Side-chain swaps in a nanobody against Chrysopinae odorant binding protein 5

The starting design is a 118-residue nanobody that lays its three CDR loops across helices and connecting loops of odorant binding protein 5 from Chrysopinae.

Target sequence: MKNFITLCVIAAAFCIVQNQAKITAEQQKTFKQRSEECKTETKVDPQLIENVKKGEAVSSDDFKAYAICLTKRLQLLNDAGDVNMEKALSLLPAGEDKAAAQKSLEKCQNIKVDELNNTKFLRSLCIYKEFKGIL

Starting nanobody: EVQLQASGGGLVQPGGSLRLSCAASGIMDLFGSVSWYRQAPGKQREVVATIYSSGSTKYQDSVEGRFTISRDMAKNTVYLQMNSLKPEDTAVYFCNAKPLGFSSLGYWGQGTQVTVSS

A model of the two together, with the target as the first chain:
Amino acid sequence: MKNFITLCVIAAAFCIVQNQAKITAEQQKTFKQRSEECKTETKVDPQLIENVKKGEAVSSDDFKAYAICLTKRLQLLNDAGDVNMEKALSLLPAGEDKAAAQKSLEKCQNIKVDELNNTKFLRSLCIYKEFKGIL
Amino acid sequence: EVQLQASGGGLVQPGGSLRLSCAASGIMDLFGSVSWYRQAPGKQREVVATIYSSGSTKYQDSVEGRFTISRDMAKNTVYLQMNSLKPEDTAVYFCNAKPLGFSSLGYWGQGTQVTVSS
Repeated sequence: MKNFITLCVIAAAFCIVQNQAKITAEQQKTFKQRSEECKTETKVDPQLIENVKKGEAVSSDDFKAYAICLTKRLQLLNDAGDVNMEKALSLLPAGEDKAAAQKSLEKCQNIKVDELNNTKFLRSLCIYKEFKGIL
Repeated sequence: EVQLQASGGGLVQPGGSLRLSCAASGIMDLFGSVSWYRQAPGKQREVVATIYSSGSTKYQDSVEGRFTISRDMAKNTVYLQMNSLKPEDTAVYFCNAKPLGFSSLGYWGQGTQVTVSS
């Protein structure tokens, strides 16, 4: 009993570590650089970014500007609000299901609302959620 | 186009129950919060209940313990279960969804009438 429980805990921890998405060191450096550029440009509170990652979004307009900035600088969304599908799929970690990711990203492209800037935000948020383990 | 569809209103006796539904066009997962508001004749629209994407909930004091807000992500729908209804709950009920990280813009559903009358 005790040895079996200990083995399961160790194995579960090992499985969790092995299942984490991995990006290249170069990709991580690029994502961090673009994120810092956009934090500076938009003056978003870094705590707000962390809260959004946890799904605890609070009242703030600064994340909208940050999300649009980030997807633009990563070349994932253009000024017309179109999703760059090829670029987005190329940034996925190795071993990700690209067919499933493509379907999710096509959902992002199909979002349309009242005005372009809000459309760009919702599409950026949609892309951001697809990449939340990386961005 | 993003659309919220609110339904489930009706006429009910005091002490009765209703379940309101707010459906989002396949994108409920982008919203950081969904709230039910109500507006009684001659009064300002007021928040009744909110569910956050974290699963946290908040209620107006007058409805806490009687109303339950919940979410079904597979159906892209938020529900308001209203129990022990009182005449004071009579209002048009609206749902509002706010994107993650964007507080100044919400998307509204059409109102649904709830009438509690003996």

Numbering runs sequentially along each chain, not by an antibody scheme. CDR3 supplies most of the contacts, reaching from the target's Gly55 to Lys64 stretch across to the helix bearing Asn118, Phe121, Leu122 and Leu125. CDR1 meets the far end of that helix, and CDR2 hydrogen-bonds to target Gly55. All structures and changes in binding here are computed, and none has been checked by measurement. Each round makes swaps in the working design, the best nanobody so far.

Round 1 tries L30E+L105S. In CDR1, Leu30 rests against target Leu125 and Cys126, while Leu105 in CDR3 touches target Asn118. Predicted binding drops sharply. The variant has no reliable placement on the target. Making two greasy contact residues polar probably costs hydrophobic burial, though their effects cannot be separated.

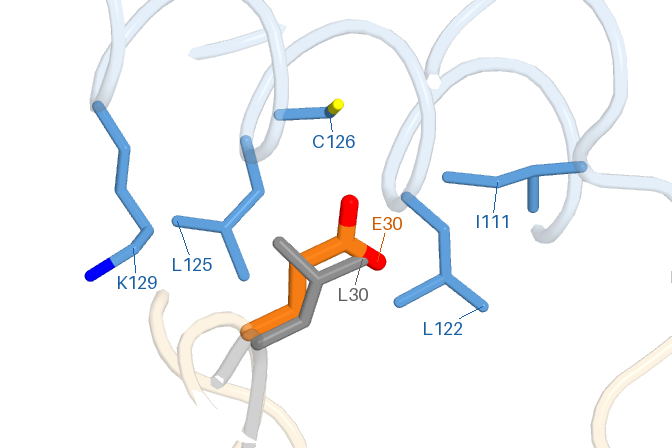
L30E overlaid on the earlier pose, with the old side chain gray, the new one orange, and target residues including Leu125 and Cys126 blue. In every panel, a dashed line is a polar contact in that particular model; the discussion ignores those that don't recur across predictions.

Round 2 tries L30M+L100E, changing Leu30 again along with CDR3's Leu100, which lies against target Gly55 and Leu125. The variant is predicted to be a much weaker binder, and its pose is uncertain. Methionine stays hydrophobic, so the charge placed beside target Leu125 is the more obvious suspect, but either swap could be responsible.

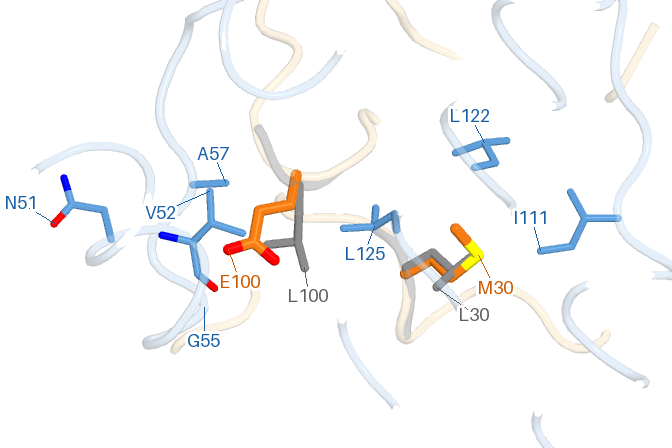
L30M+L100E overlaid on the earlier pose, near target Gly55, Leu122 and Leu125.

Round 3 tries S104H+L105T in CDR3, where Ser104 hydrogen-bonds to target Asp61 and Leu105 meets target Asn118. Computed affinity falls steeply, and no dependable complex emerges. Histidine may fit poorly in the serine's place, and threonine offers less nonpolar surface than leucine.

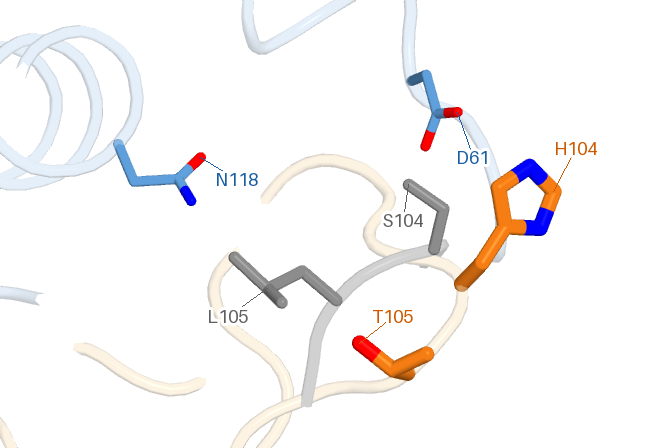
S104H+L105T overlaid on the earlier pose, with target Asp61 and Asn118.

Round 4 tries L30F+S104F, replacing the leucine on target Leu125 and Cys126 and the serine bonded to target Asp61. These swaps are expected to leave a far weaker binder. The new contacts cannot be trusted, but phenylalanine lacks the serine's hydroxyl, and either ring might crowd the interface.

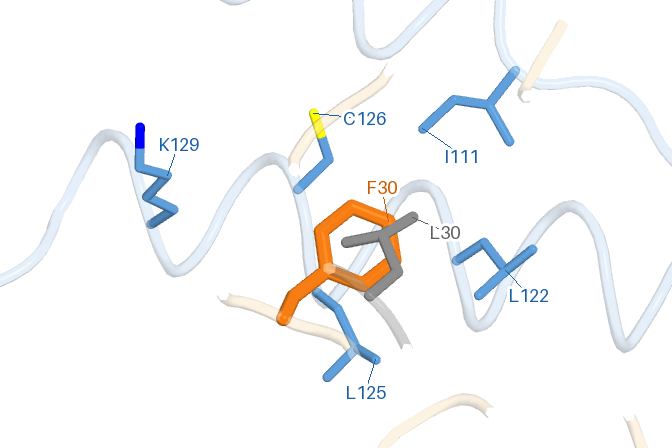
L30F among target Ile111, Leu122, Leu125, Cys126 and Lys129.

Round 5 tries F102Y. In CDR3, Phe102 sits against target Asp61, Lys64 and Phe121. The variant is predicted to rank far above the starting nanobody and becomes the working design. Tyr102 keeps those contacts, hydrogen-bonds to target Asp61 and touches target Ser60. New backbone hydrogen bonds tie binder residues 101 to 103 to the target's Val58 to Ser60 loop, while binder Ser53 and Leu100 lose some packing. The hydroxyl probably suits this partly charged site and helps CDR3 settle along the target backbone.

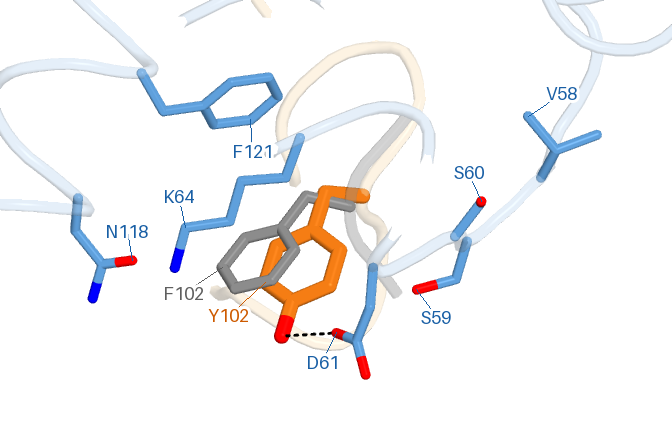
F102Y with target Val58, Ser60, Asp61, Lys64 and Phe121.

Round 6 tries S104Q. Ser104 now hydrogen-bonds to target Ser59 through both backbone and side chain. Predicted affinity comes out about even, and the working design keeps serine. Gln104 retains only the backbone bond, suggesting that the side-chain bond contributes little.

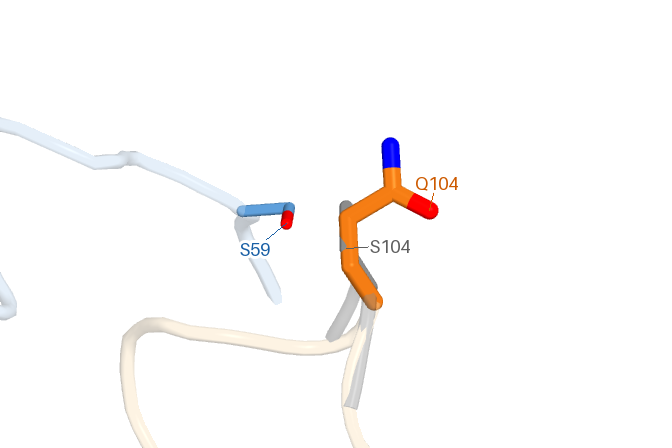
S104Q beside target Ser59.

Round 7 tries L100H+Y102F. Leu100 now only grazes a largely hydrophobic target patch that includes Val52, Phe63, Phe121 and Leu125, while Tyr102 bonds to target Asp61 and Val58. Modelled binding drops sharply, with no clear pose. Reversing round 5 could explain this by itself, so the histidine's effect is unknown.

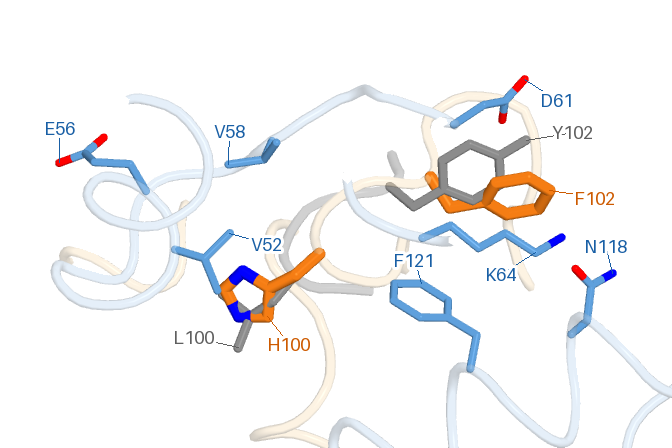
L100H+Y102F with target Val52, Val58, Asp61 and Phe121.

Round 8 tries G101Y+Y102A. Gly101 pairs its backbone with that of target Ser60, and Tyr102 covers target Asp61, Lys64 and Phe121. The variant is computed to be a much weaker binder. Tyr101 reaches target Val52, Val58, Phe63 and Leu125, but Ala102 keeps only target Phe121, and binder Ser103 loses its backbone bonds to the target loop. The gains, including a salt bridge from binder Asp29 to target Lys107, apparently cannot offset those losses.

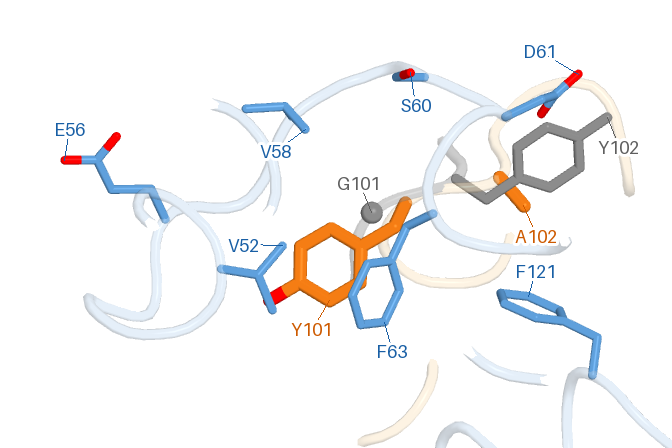
G101Y+Y102A with target Val52, Val58, Asp61, Phe63 and Phe121.

Round 9 tries I27W+Y107V. Ile27 in CDR1 contacts target Ile111, and Tyr107 in CDR3 leans on target Val113 and Leu122. Predicted affinity falls a long way, and the binding geometry is unresolved. Tryptophan may be too bulky beside target Ile111, or valine may leave a gap.

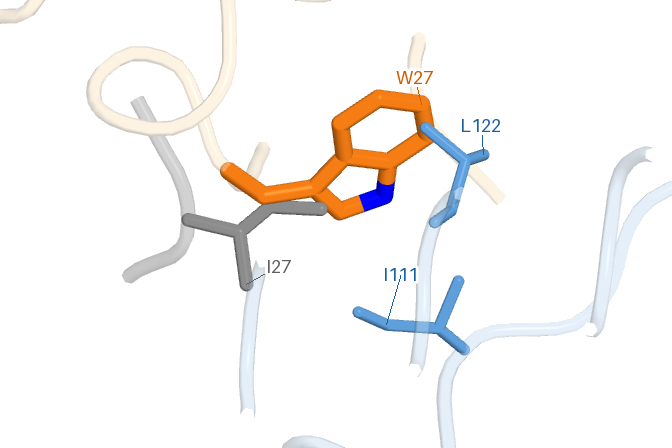
I27W near target Ile111 and Leu122.

Round 10 tries L100W, at the leucine that skims the target patch around Val52 and Leu125. The swap is expected to leave a far weaker binder. Trp100 does press against target Val52, Leu125 and Tyr128, but binder Ile27 comes off target Ile111, and binder Ser104 loses its backbone bond to target Ser59. The large ring seems to make room for itself by displacing other parts of the interface.

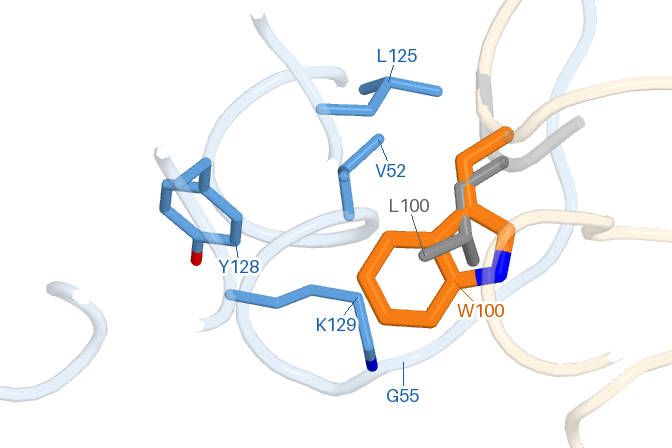
L100W with target Val52, Leu125 and Tyr128.

Round 11 tries S54F in CDR2, where Ser54 brushes target Lys54 and Gly55. The variant is predicted to rank far below the working design. No trustworthy structure shows why, although a large nonpolar ring may be ill suited to this polar edge of the site.

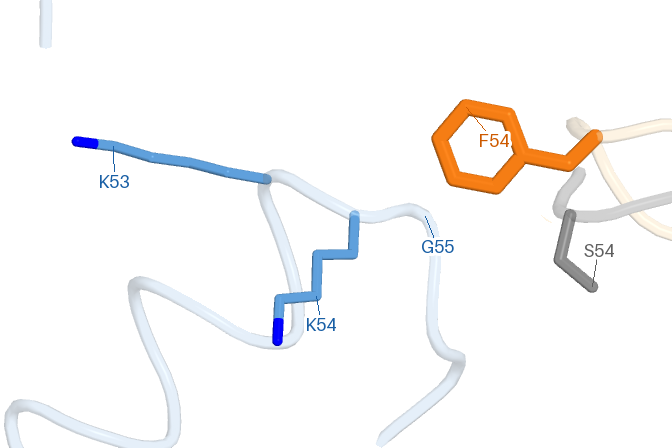
S54F beside target Lys53, Lys54 and Gly55.

Round 12 tries I27L+G101D, changing the isoleucine on target Ile111 and the glycine paired with target Ser60. Computed affinity comes out far behind, without a credible pose. Leucine is a mild change, whereas aspartate brings charge near target Val52 and Phe63 and restricts the backbone. That makes it the likelier cause, though it is not tested alone.

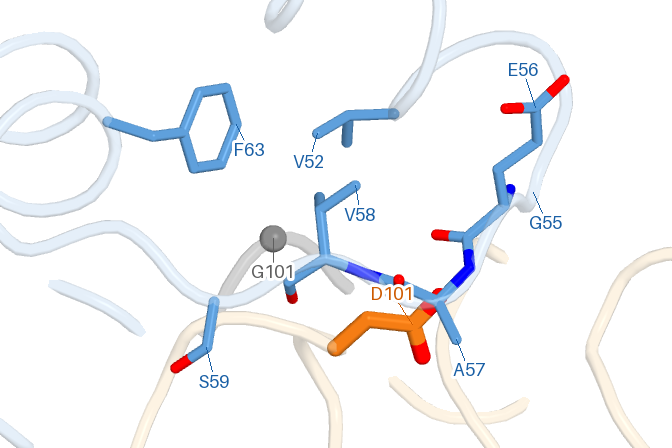
G101D overlaid on the earlier pose, near target Val52, Val58 and Phe63.

Round 13 tries D29Y+S54Y. Asp29 in CDR1 makes only glancing contact with target Lys129, as Ser54 does with target Lys54 and Gly55. Predicted binding drops heavily. Yet Tyr29 lies along target Lys129 and hydrogen-bonds to target Glu130, while Tyr54 meets target Gly55 and Glu56. These added contacts do not explain the result. Losing a negative charge near the target's lysines may play a part.

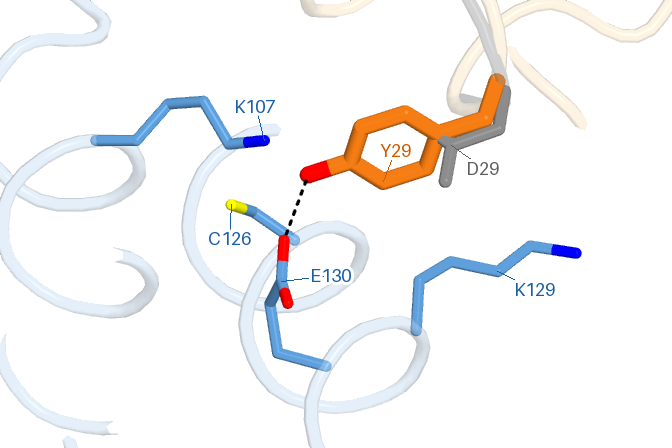
D29Y with target Lys107, Cys126, Lys129 and Glu130.

Round 14 tries Y52T+K98R. Tyr52 in CDR2 rests on target Ala57, and Lys98 in CDR3 has no lasting contact with the target. The variant is predicted to be a stronger binder, and both swaps carry forward. Thr52 only skims target Gly55 and Ala57, and Arg98 finds no steady partner on the target, but binder Ser53 and Ser54 regain packing and a backbone bond, respectively, with target Gly55. The smaller residue may let CDR2 approach more closely, or arginine may support CDR3 from within.

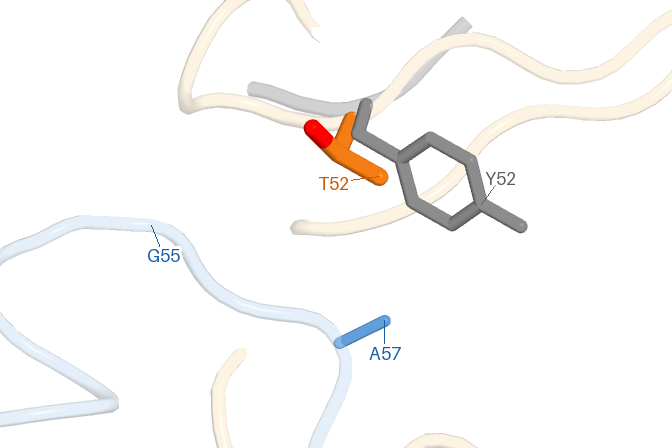
Y52T beside target Gly55 and Ala57.

Round 15 tries G106D+Y107I in CDR3. Gly106 makes no consistent target contact, and Tyr107 lies on target Val113 and Leu122. Modelled affinity rises, and this becomes the working design. Asp106 does not engage the target either, and Ile107 touches the tyrosine's partners only lightly. Elsewhere, binder Leu105 reaches target Leu122, Ser103 gains a hydrogen bond to target Ser59, and Ser53 trades packing for a hydrogen bond at target Gly55. Binder Tyr102 gives up target Val58 and Ser60. The benefit may come from the loops resettling, and cannot be assigned to either swap.

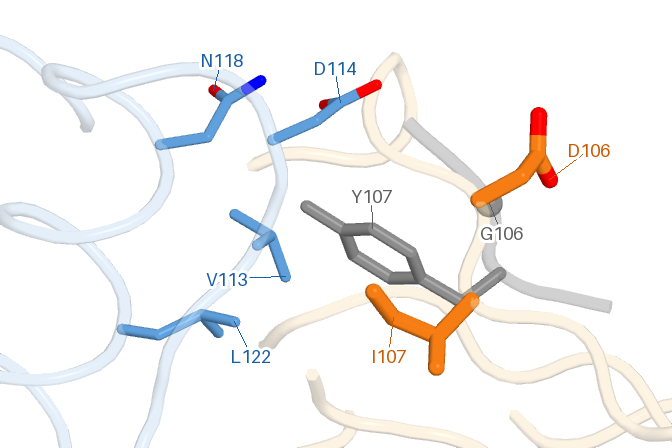
G106D+Y107I with target Val113, Asp114, Asn118 and Leu122.

Round 16 tries S54D+G101Y. Ser54 sits loosely by target Lys54 and Gly55, and Gly101 now makes backbone bonds to target Val58 and Ser60. The swaps are expected to leave a weaker binder and are not kept. Asp54 has no stable target contact. Tyr101 keeps the Val58 bond, contacts target Val52, Gly55, Leu125 and Tyr128, and hydrogen-bonds to target Lys132. However, the Ser60 bond goes, binder Ser53 and Ser103 lose hydrogen bonds, and Tyr102 stops packing against target Asp61. As in round 8, added bulk may disturb the pairing of the loops.

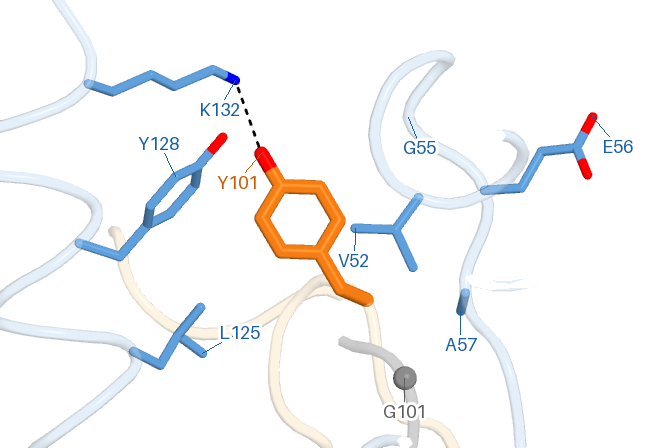
G101Y with target Val52, Gly55, Leu125, Tyr128 and Lys132.

Round 17 tries I27D+P99V. Ile27 lies against target Lys107 and Ile111, and Pro99 in CDR3 against target Phe121 and Leu122. The variant is predicted to rank far below the working design and cannot be placed with confidence. Aspartate is probably a poor partner for target Ile111, and removing proline may loosen CDR3.

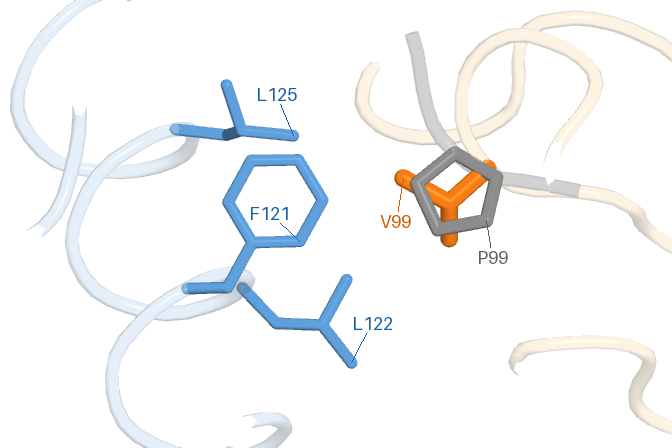
P99V near target Phe121, Leu122 and Leu125.

Round 18 tries G26Q+G101K. Both glycines bond through their backbones, Gly26 in CDR1 to target Lys107 and Gly101 to target Val58 and Ser60. Predicted affinity comes out far behind, and the pose is unreliable. Either position may depend on glycine's flexibility, and lysine would put a charge near the target's hydrophobic patch.

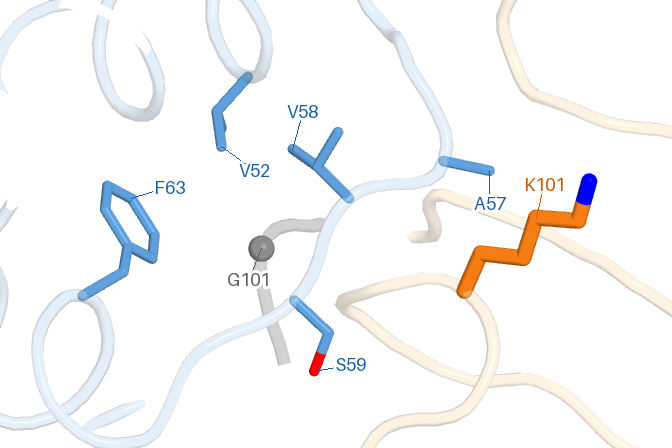
G101K overlaid on the earlier pose, near target Val52, Val58 and Phe63.

The best design overall is the one from round 15, carrying Y52T+K98R+F102Y+G106D+Y107I. It is predicted to bind far better than the starting nanobody, and its interface is modelled with confidence.

Final nanobody: EVQLQASGGGLVQPGGSLRLSCAASGIMDLFGSVSWYRQAPGKQREVVATITSSGSTKYQDSVEGRFTISRDMAKNTVYLQMNSLKPEDTAVYFCNARPLGYSSLDIWGQGTQVTVSS

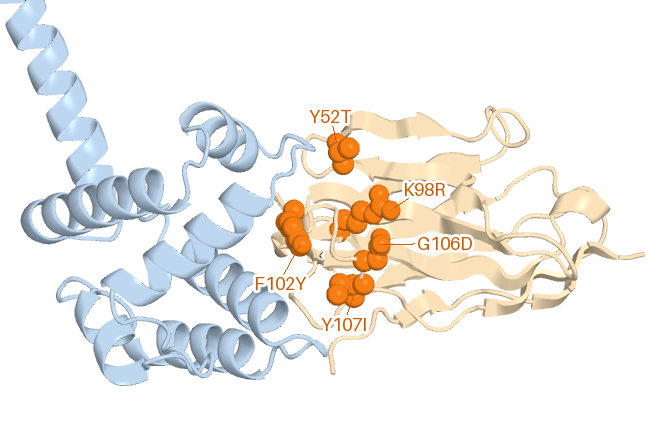
The final complex, with the target pale blue, the binder pale orange and the side chains that differ from the start as orange spheres.

Against this target, the predictions favor a CDR3 whose backbone pairs with the target's Val58 to Ser60 loop through binder Gly101 and Ser103. The clearest preference is for tyrosine at binder position 102, a ring with a polar tip set against target Asp61, Lys64 and Phe121. Modest hydrophobic side chains at binder Ile27, Leu30, Pro99 and Leu105 cover target Ile111 and the helix from Asn118 to Cys126. Every variant altering those positions or Gly101 fares worse, although each also carries a second swap. Small polar CDR2 residues appear to suit target Gly55. Binder Thr52 with Arg98, and Asp106 with Ile107, are supported only as pairs, and position 104 accepts serine or glutamine.

The predictions argue against tryptophan at binder position 100 and aromatics at 54, and less directly against charges at the hydrophobic contacts or a large side chain at 101. Extra contacts from a bigger residue are not favored when they come at the expense of the backbone hydrogen bonds along the target loop.